Redesigning an antibody against a bacterial YdhG-like protein

The starting design was an antibody Fv, a paired heavy and light variable domain, for which modelling found no settled position on the target, a bacterial YdhG-like domain-containing protein. All structures and outcomes here came from prediction, with nothing measured at the bench. Numbering runs sequentially along each chain, without an antibody numbering scheme.

Target: MRSILQGHARDLVVVHDTPDNYYLDTRTAAPNGKPLFFGAARAGRAYTSFYLMPVYTNPELLDGISPELKKRMQGKSCFNFKTREPALLDELEALTGRCFEQWKSAGRIG

Starting design: VH: QVQLQQSGPELVKPGASVKISCKASGYTDTNYYISWVKQRPGEGPEWIGRIHISDGEISSTGKFKDKATLTADKSSNTAYIHLSSLTSEDSAVYFCARLAPDMLRIYWGQGTTLTVSS VL: DIQMTQSPASLSASVGEAVTITCRLSENTFLFIAWYQQKQGKSPQLLVYRTSLLEEGVPSRFSGSGSGTQFSLKINSLQPEDFGTYYCQHSTESFMTFGGGTKLEIK

Predicted complex (target, then binder):
Amino acid sequence: MRSILQGHARDLVVVHDTPDNYYLDTRTAAPNGKPLFFGAARAGRAYTSFYLMPVYTNPELLDGISPELKKRMQGKSCFNFKTREPALLDELEALTGRCFEQWKSAGRIG
Amino acid sequence: QVQLQQSGPELVKPGASVKISCKASGYTDTNYYISWVKQRPGEGPEWIGRIHISDGEISSTGKFKDKATLTADKSSNTAYIHLSSLTSEDSAVYFCARLAPDMLRIYWGQGTTLTVSS
Amino acid sequence: DIQMTQSPASLSASVGEAVTITCRLSENTFLFIAWYQQKQGKSPQLLVYRTSLLEEGVPSRFSGSGSGTQFSLKINSLQPEDFGTYYCQHSTESFMTFGGGTKLEIK
Repeated sequence: MRSILQGHARDLVVVHDTPDNYYLDTRTAAPNGKPLFFGAARAGRAYTSFYLMPVYTNPELLDGISPELKKRMQGKSCFNFKTREPALLDELEALTGRCFEQWKSAGRIG
Repeated sequence: QVQLQQSGPELVKPGASVKISCKASGYTDTNYYISWVKQRPGEGPEWIGRIHISDGEISSTGKFKDKATLTADKSSNTAYIHLSSLTSEDSAVYFCARLAPDMLRIYWGQGTTLTVSS
Repeated sequence: DIQMTQSPASLSASVGEAVTITCRLSENTFLFIAWYQQKQGKSPQLLVYRTSLLEEGVPSRFSGSGSGTQFSLKINSLQPEDFGTYYCQHSTESFMTFGGGTKLEIK
């Protein structure tokens, strides 16, 4: 799951990069000049967690995701996985790309 | 600016119920959580739970499960907390609070003082 | 769930002194904490977010630090307006929790 976020790291700021925590901010938030949290991948003991902040602010980005991916959500911006599921990871990669492009077009990436 | 306006102070008898409101103004977006926080005099804030204004999703602590019921009215951008079977332990200031999506700032209501007195 | 232990519960110091307040999470969430100042009868006011970033308008004498489960707020040169109660705070997608508070009294 961290490889999905790593595909966007060139345009973002890596805040944490450890085996169990990969965490990305934006470069700047235009109005206040401060970074925004974009997303993270965390390897916990029971679950691997994938965070995408754009789906919290813009839930329409979730339109068209499979019911199976939707069932992995906790809250409005977190996806939890007990096991590796390649088809769901492919969907998650596509969703992450849409999230990045939506924030880029909104001037959030910097 | 986003403002959270809470309903006024309440003085009630033990065993009664009360409903406190929290109206957001300054934004029309309903894709956010409102949290409710209890603070007794001389004590730290204690999180009760939260509700998502748009779809009514609730998370709360088990401690308040039978005490507090959270509701929301999307059309008025208003959250409510209903407190039941009141005792003196429920006397406190109750705050509503909104955590912004960027996790940079919390917007607090002014607080609502609840006094439960026989 | 996640608990925050804040110490000391109360603290008395003179203007110009430095003080440190600490906060411990019961487990590492790999997320950040915030620090608030609360004057009596008022809502909490944000001082520090994301562990170490100062909120706009907060004096540079305030600083936050820490990682993992241990976090600190330091005030390097106390001013009369710094009295009040300080709270650490942590949020996840599922809950919000606060430290028990530190009442700071200025001599």

The first candidate swapped light threonine 29 to serine in CDR-L1, where no contacts could yet be assigned. It was expected to help and became the current lead. Ser29 only grazed the target's Arg42, too little to explain the gain.

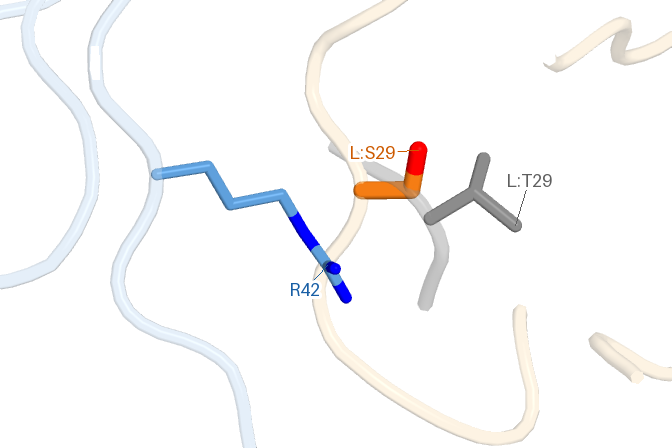
Light threonine 29 to serine near target Arg42, with the old side chain gray, the new one orange and target residues blue. These views use one predicted model apiece and draw its polar contacts as dashes; the text goes by what most predictions agree on, which may be fewer bonds.

The next candidate combined heavy proline 101 to threonine with light asparagine 28 to tryptophan, phenylalanine 30 to leucine and arginine 50 to phenylalanine. On the target, Pro101 had brushed Thr57, Asn28 had hydrogen-bonded to Asp20 and Arg42, Phe30 had rested on Asn21, and Arg50 had paired with Asp25 and touched Phe37. Predicted binding diminished sharply, and the set was dropped. No reliable pose remained; losing polar anchors may have contributed.

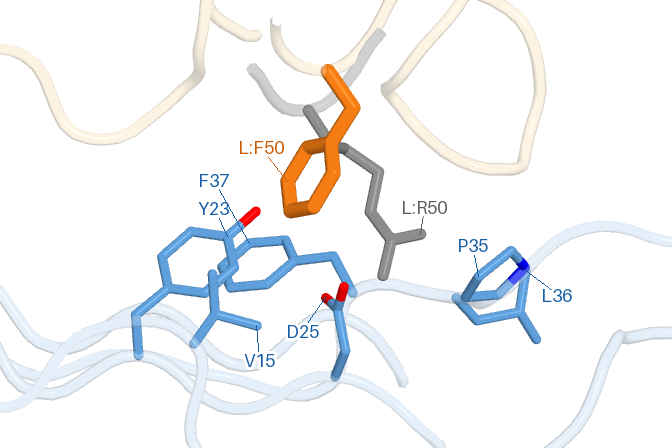
Light arginine 50 to phenylalanine, with target Tyr23, Asp25 and Phe37.

Heavy asparagine 31 to tyrosine changed a CDR-H1 residue lying against target Pro59. Predicted binding held level, so the lead stayed. The ring also reached target Lys76, but light Asn28 lost its bond to target Asp20, possibly cancelling any benefit.

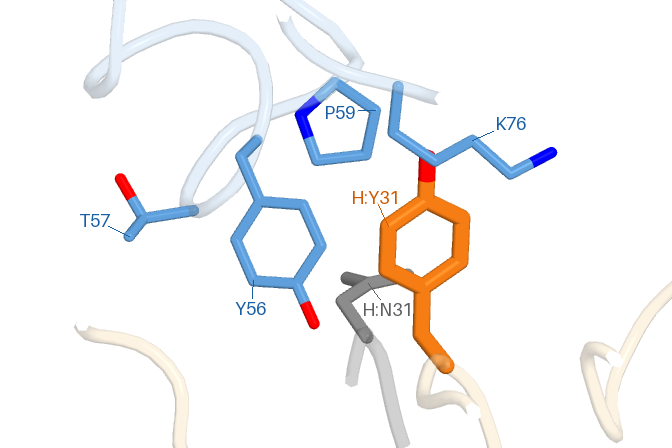
Heavy asparagine 31 to tyrosine, with target Pro59 and Lys76.

Heavy tyrosine 33 to lysine and aspartate 55 to serine came with light phenylalanine 32 to methionine and leucine 54 to arginine. Tyr33 had engaged target Tyr56 and Lys76, and Asp55 had formed a salt bridge with that lysine. Phe32 had leaned on target Phe37, while Leu54 skimmed target Lys34. The candidate was expected to hurt badly and was discarded. Its placement became uncertain, perhaps because it removed an acid and added a positive charge beside Lys76.

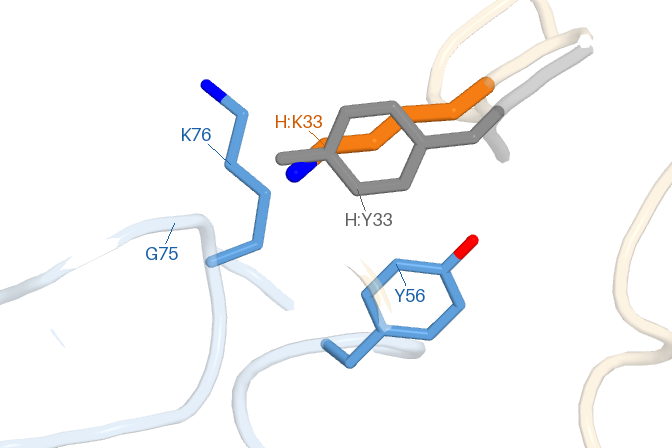
Heavy tyrosine 33 to lysine, laid onto the earlier design's pose beside target Tyr56 and Lys76.

Another candidate joined heavy aspartate 29 to asparagine, tyrosine 33 to arginine and leucine 104 to serine with light phenylalanine 30 to leucine. Asp29 had grazed target Thr57 and Leu104 had no consistent partner; Tyr33 had contacted target Tyr56 and Lys76, and Phe30 target Asn21. A steep fall in predicted binding ruled it out. Again no pose was dependable. A basic residue at heavy 33 was a shared suspect, though never tested alone.

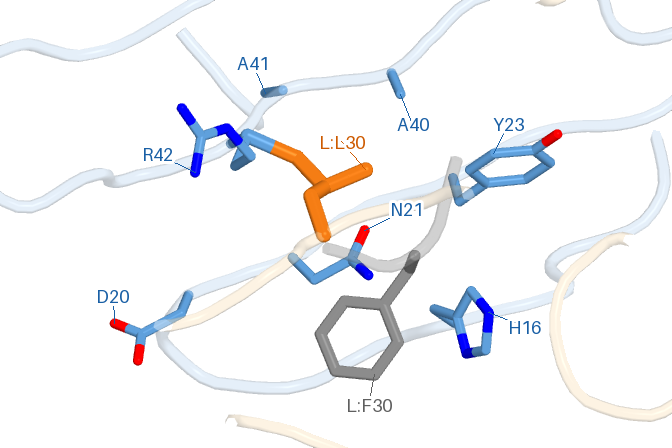
Light phenylalanine 30 to leucine, with target Asn21 and Arg42.

In CDR-H3, heavy aspartate 102 to glutamate lengthened a side chain that touched target Leu36. This was predicted to boost binding greatly and became the current lead. Glu102 made a backbone-to-backbone hydrogen bond with target Phe37 and lay against the helical Met53 and Thr57. Heavy Leu99 gained a backbone bond to target Tyr56, and heavy Pro101 settled against Met53 and Tyr56. Some contacts disappeared, including light Phe32 on Phe37. With charge unchanged, the extra reach probably let the loop seat better.

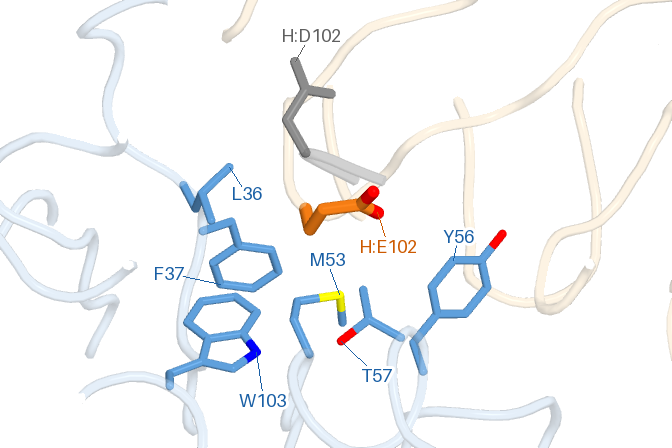
Heavy aspartate 102 to glutamate, with target Phe37, Met53 and Thr57.

Heavy glutamate 102 to glycine, at that same contact, was paired with light phenylalanine 30 to tyrosine, whose ring had only brushed target Arg42. The pair was expected to hurt severely and was not kept. Tyr30 gained a hydrogen bond to target Asp20 and Gly102 retained the Phe37 bond, but its packing vanished, as did the bond from heavy Leu99 to target Tyr56. A looser CDR-H3 was a plausible cause, although the swaps were not separated.

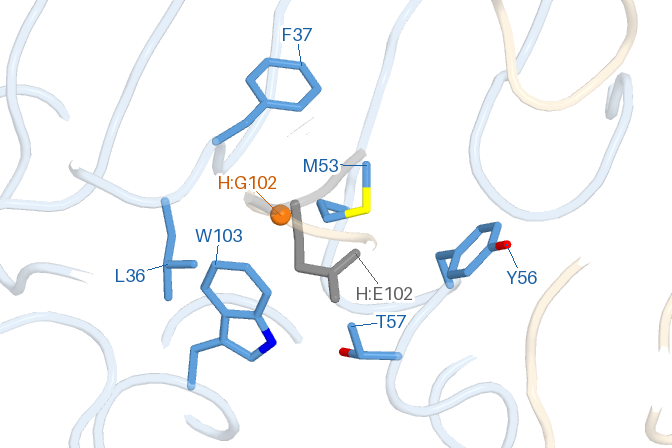
Heavy glutamate 102 to glycine, with target Phe37, Met53 and Thr57.

Light phenylalanine 30 to leucine was then tried alone at the faint contact with target Arg42. It made no appreciable predicted difference, and Phe30 stayed. Leucine nestled against Arg42, suggesting that this lead needed no ring there.

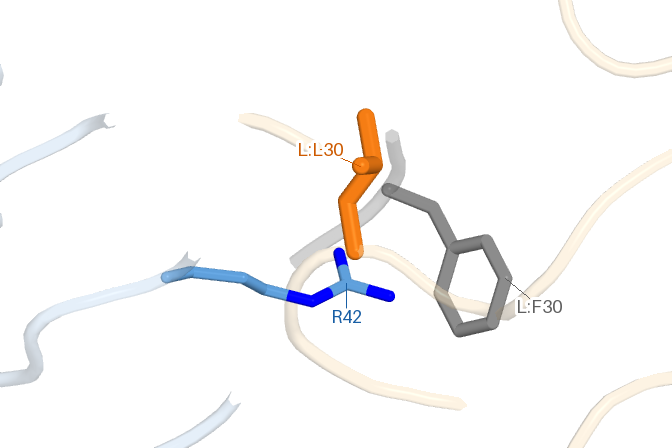
Light phenylalanine 30 to leucine beside target Arg42.

Light glutamate 93 to isoleucine altered a CDR-L3 residue that touched and hydrogen-bonded to target Ser77. The swap was predicted to diminish binding and was set aside. Isoleucine met target Tyr51 instead, while light Leu31 lost that contact. A nonpolar side chain apparently could not make up for the missing hydrogen bond.

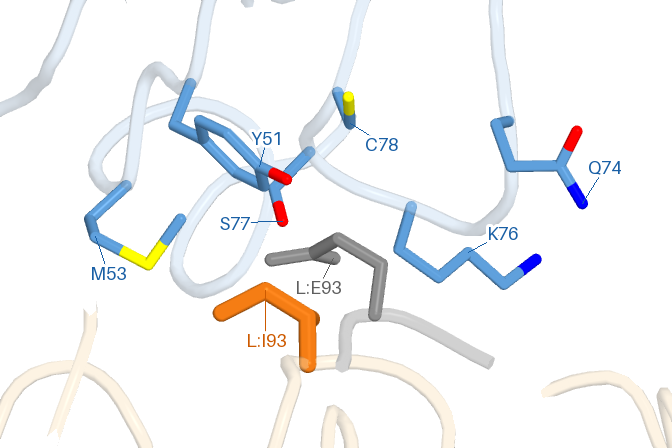
Light glutamate 93 to isoleucine, with target Tyr51 and Ser77.

Light arginine 50 to asparagine changed the CDR-L2 residue salt-bridged to Asp25 on a target strand. It was expected to hurt, so arginine remained. Asparagine hydrogen-bonded to target His16 and touched Tyr23, evidently a poor exchange for the charge pair.

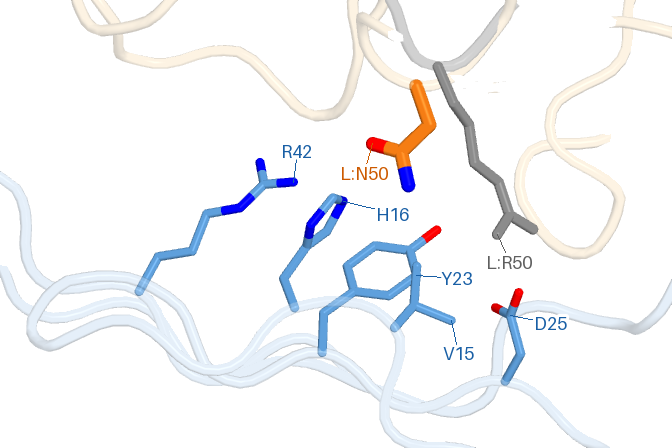
Light arginine 50 to asparagine, with target His16, Tyr23 and Asp25.

Heavy asparagine 31 to tyrosine returned alongside heavy histidine 52 to tryptophan, heavy methionine 103 to glutamate and light serine 94 to leucine. On the target, Asn31 had touched Pro59 and His52 Lys76; Met103 had skimmed Asn32 and Leu36, and Ser94 Gln74. Together they were predicted to boost binding, giving a new lead. Trp52 spanned target Tyr56 and Lys76, and Leu94 pressed on Gln74, while Tyr31 stayed on Pro59 and Glu103 hardly reached Leu36. Broader packing may have helped, but no single swap could be credited.

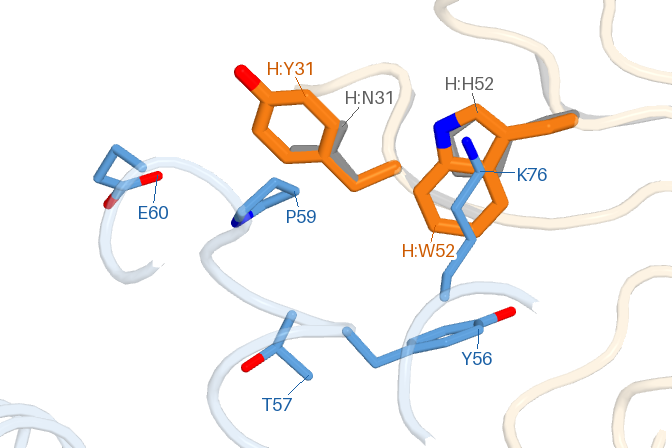
Heavy asparagine 31 to tyrosine and histidine 52 to tryptophan, with target Tyr56, Pro59 and Lys76.

Heavy tyrosine 31 to arginine revisited the contact with target Pro59. Predicted binding was essentially unchanged, and tyrosine was retained. Arginine kept the contact and added a salt bridge to target Glu60, perhaps too exposed to water to matter.

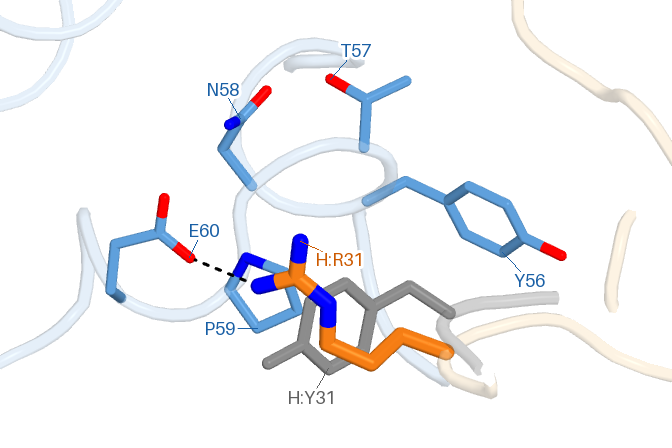
Heavy tyrosine 31 to arginine, with target Pro59 and Glu60.

Heavy proline 101 to alanine and isoleucine 106 to tyrosine came together in CDR-H3. Proline had rested on target Met53 and Tyr56, while isoleucine had no lasting contact. This candidate was expected to help and became the current lead. Ala101 kept only Tyr56, Tyr106 found no steady partner, and light Arg50 gained a hydrogen bond to target Tyr23. The benefit may have been indirect, through loop shape.

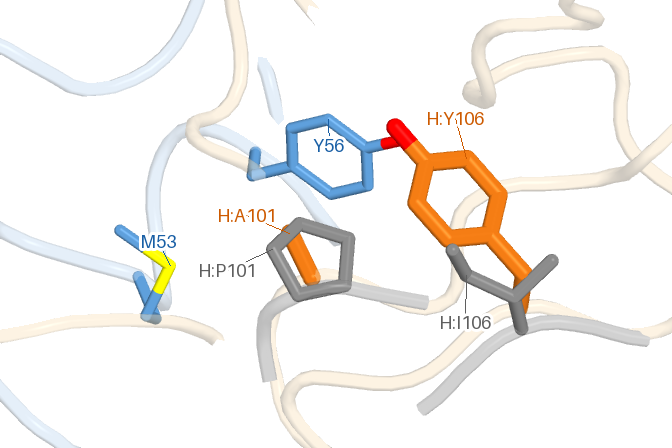
Heavy proline 101 to alanine and isoleucine 106 to tyrosine, with target Met53 and Tyr56.

Heavy glutamate 57 to aspartate shortened a CDR-H2 acid paired with target Lys76. The prediction was neutral, leaving Glu57 in place. The salt bridge survived, so either length seemed adequate, though light Phe30 lost its packing on target Arg42.

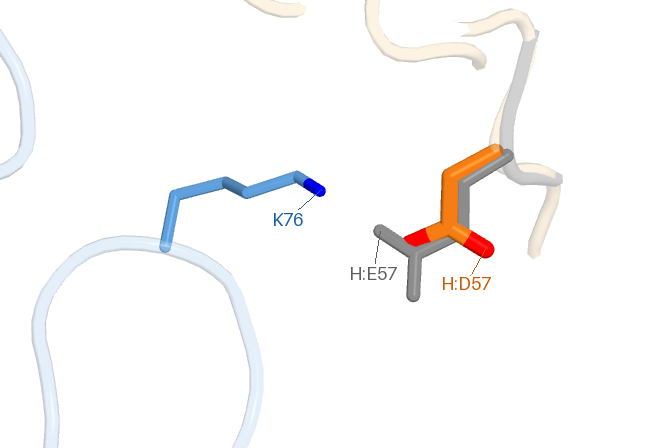
Heavy glutamate 57 to aspartate beside target Lys76.

Light arginine 50 to methionine replaced a residue now bonded to target Tyr23, Asp25 and the Pro35 backbone. Predicted binding diminished, and the swap was rejected. Methionine only brushed its surroundings, although light Leu53 and Leu54 gained contacts with target Pro35 and Lys34. As with asparagine, the missing positive charge was the likely cost.

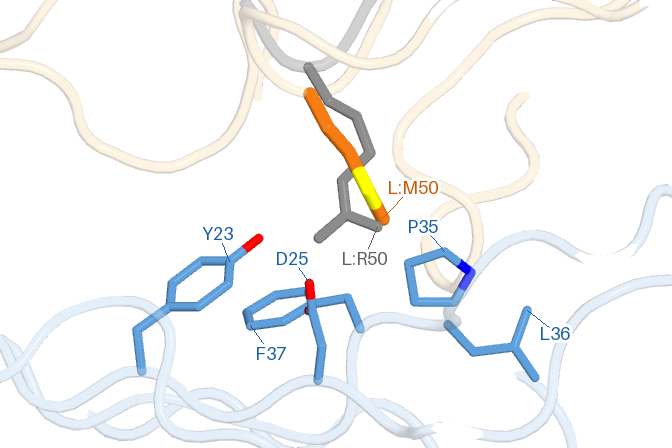
Light arginine 50 to methionine, with target Tyr23, Asp25 and Pro35.

One candidate restored starting residues: heavy tyrosine 31 to asparagine, tryptophan 52 to histidine and glutamate 102 to aspartate, plus light leucine 94 to serine. On the target, Tyr31 had touched Pro59, Trp52 Tyr56 and Lys76, and Leu94 Gln74, while Glu102 had bonded to Phe37 and touched Thr57 and Trp103. Predicted binding stayed about the same, and the lead stood. His52 lost Tyr56 and Ser94 loosened from Gln74, but Asp102 kept glutamate's contacts and added target Leu36 and a salt bridge to Arg108. Glutamate's earlier advantage may have depended on its surroundings, or the changes may have offset one another.

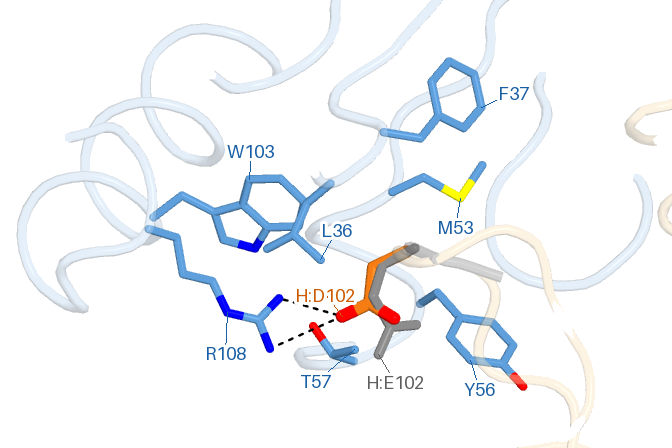
Heavy glutamate 102 to aspartate, with target Phe37, Thr57, Trp103 and Arg108.

The best design overall carried heavy Tyr31, Trp52, Ala101, Glu102, Glu103 and Tyr106 with light Ser29 and Leu94. It had a confidently modelled interface and was predicted to bind far better than the start.

Final design: VH: QVQLQQSGPELVKPGASVKISCKASGYTDTYYYISWVKQRPGEGPEWIGRIWISDGEISSTGKFKDKATLTADKSSNTAYIHLSSLTSEDSAVYFCARLAAEELRYYWGQGTTLTVSS VL: DIQMTQSPASLSASVGEAVTITCRLSENSFLFIAWYQQKQGKSPQLLVYRTSLLEEGVPSRFSGSGSGTQFSLKINSLQPEDFGTYYCQHSTELFMTFGGGTKLEIK

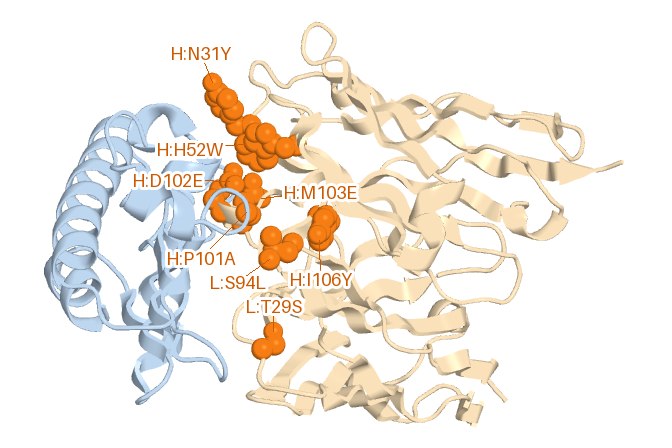
The final complex, with the target pale blue, the binder pale orange and side chains that differ from the start as orange spheres.

The predictions favored arginine at light 50 facing target Asp25, and glutamate at light 93 hydrogen-bonding to the target loop around Ser77. They also favored a CDR-H3 with backbone bonds to target Phe37 and Tyr56 and an acidic side chain at heavy 102, where glutamate gave the largest gain and aspartate sufficed in a later combination. In the final model, aromatics at heavy 33 and 52 covered target Tyr56 and Lys76, while acids at heavy 55 and 57 paired with that lysine. Heavy 31 and light 30 tolerated some variety. The predictions argued against uncharged residues at light 50 and isoleucine at light 93 and, less certainly because they came with other swaps, against glycine at heavy 102 and basic residues at heavy 33.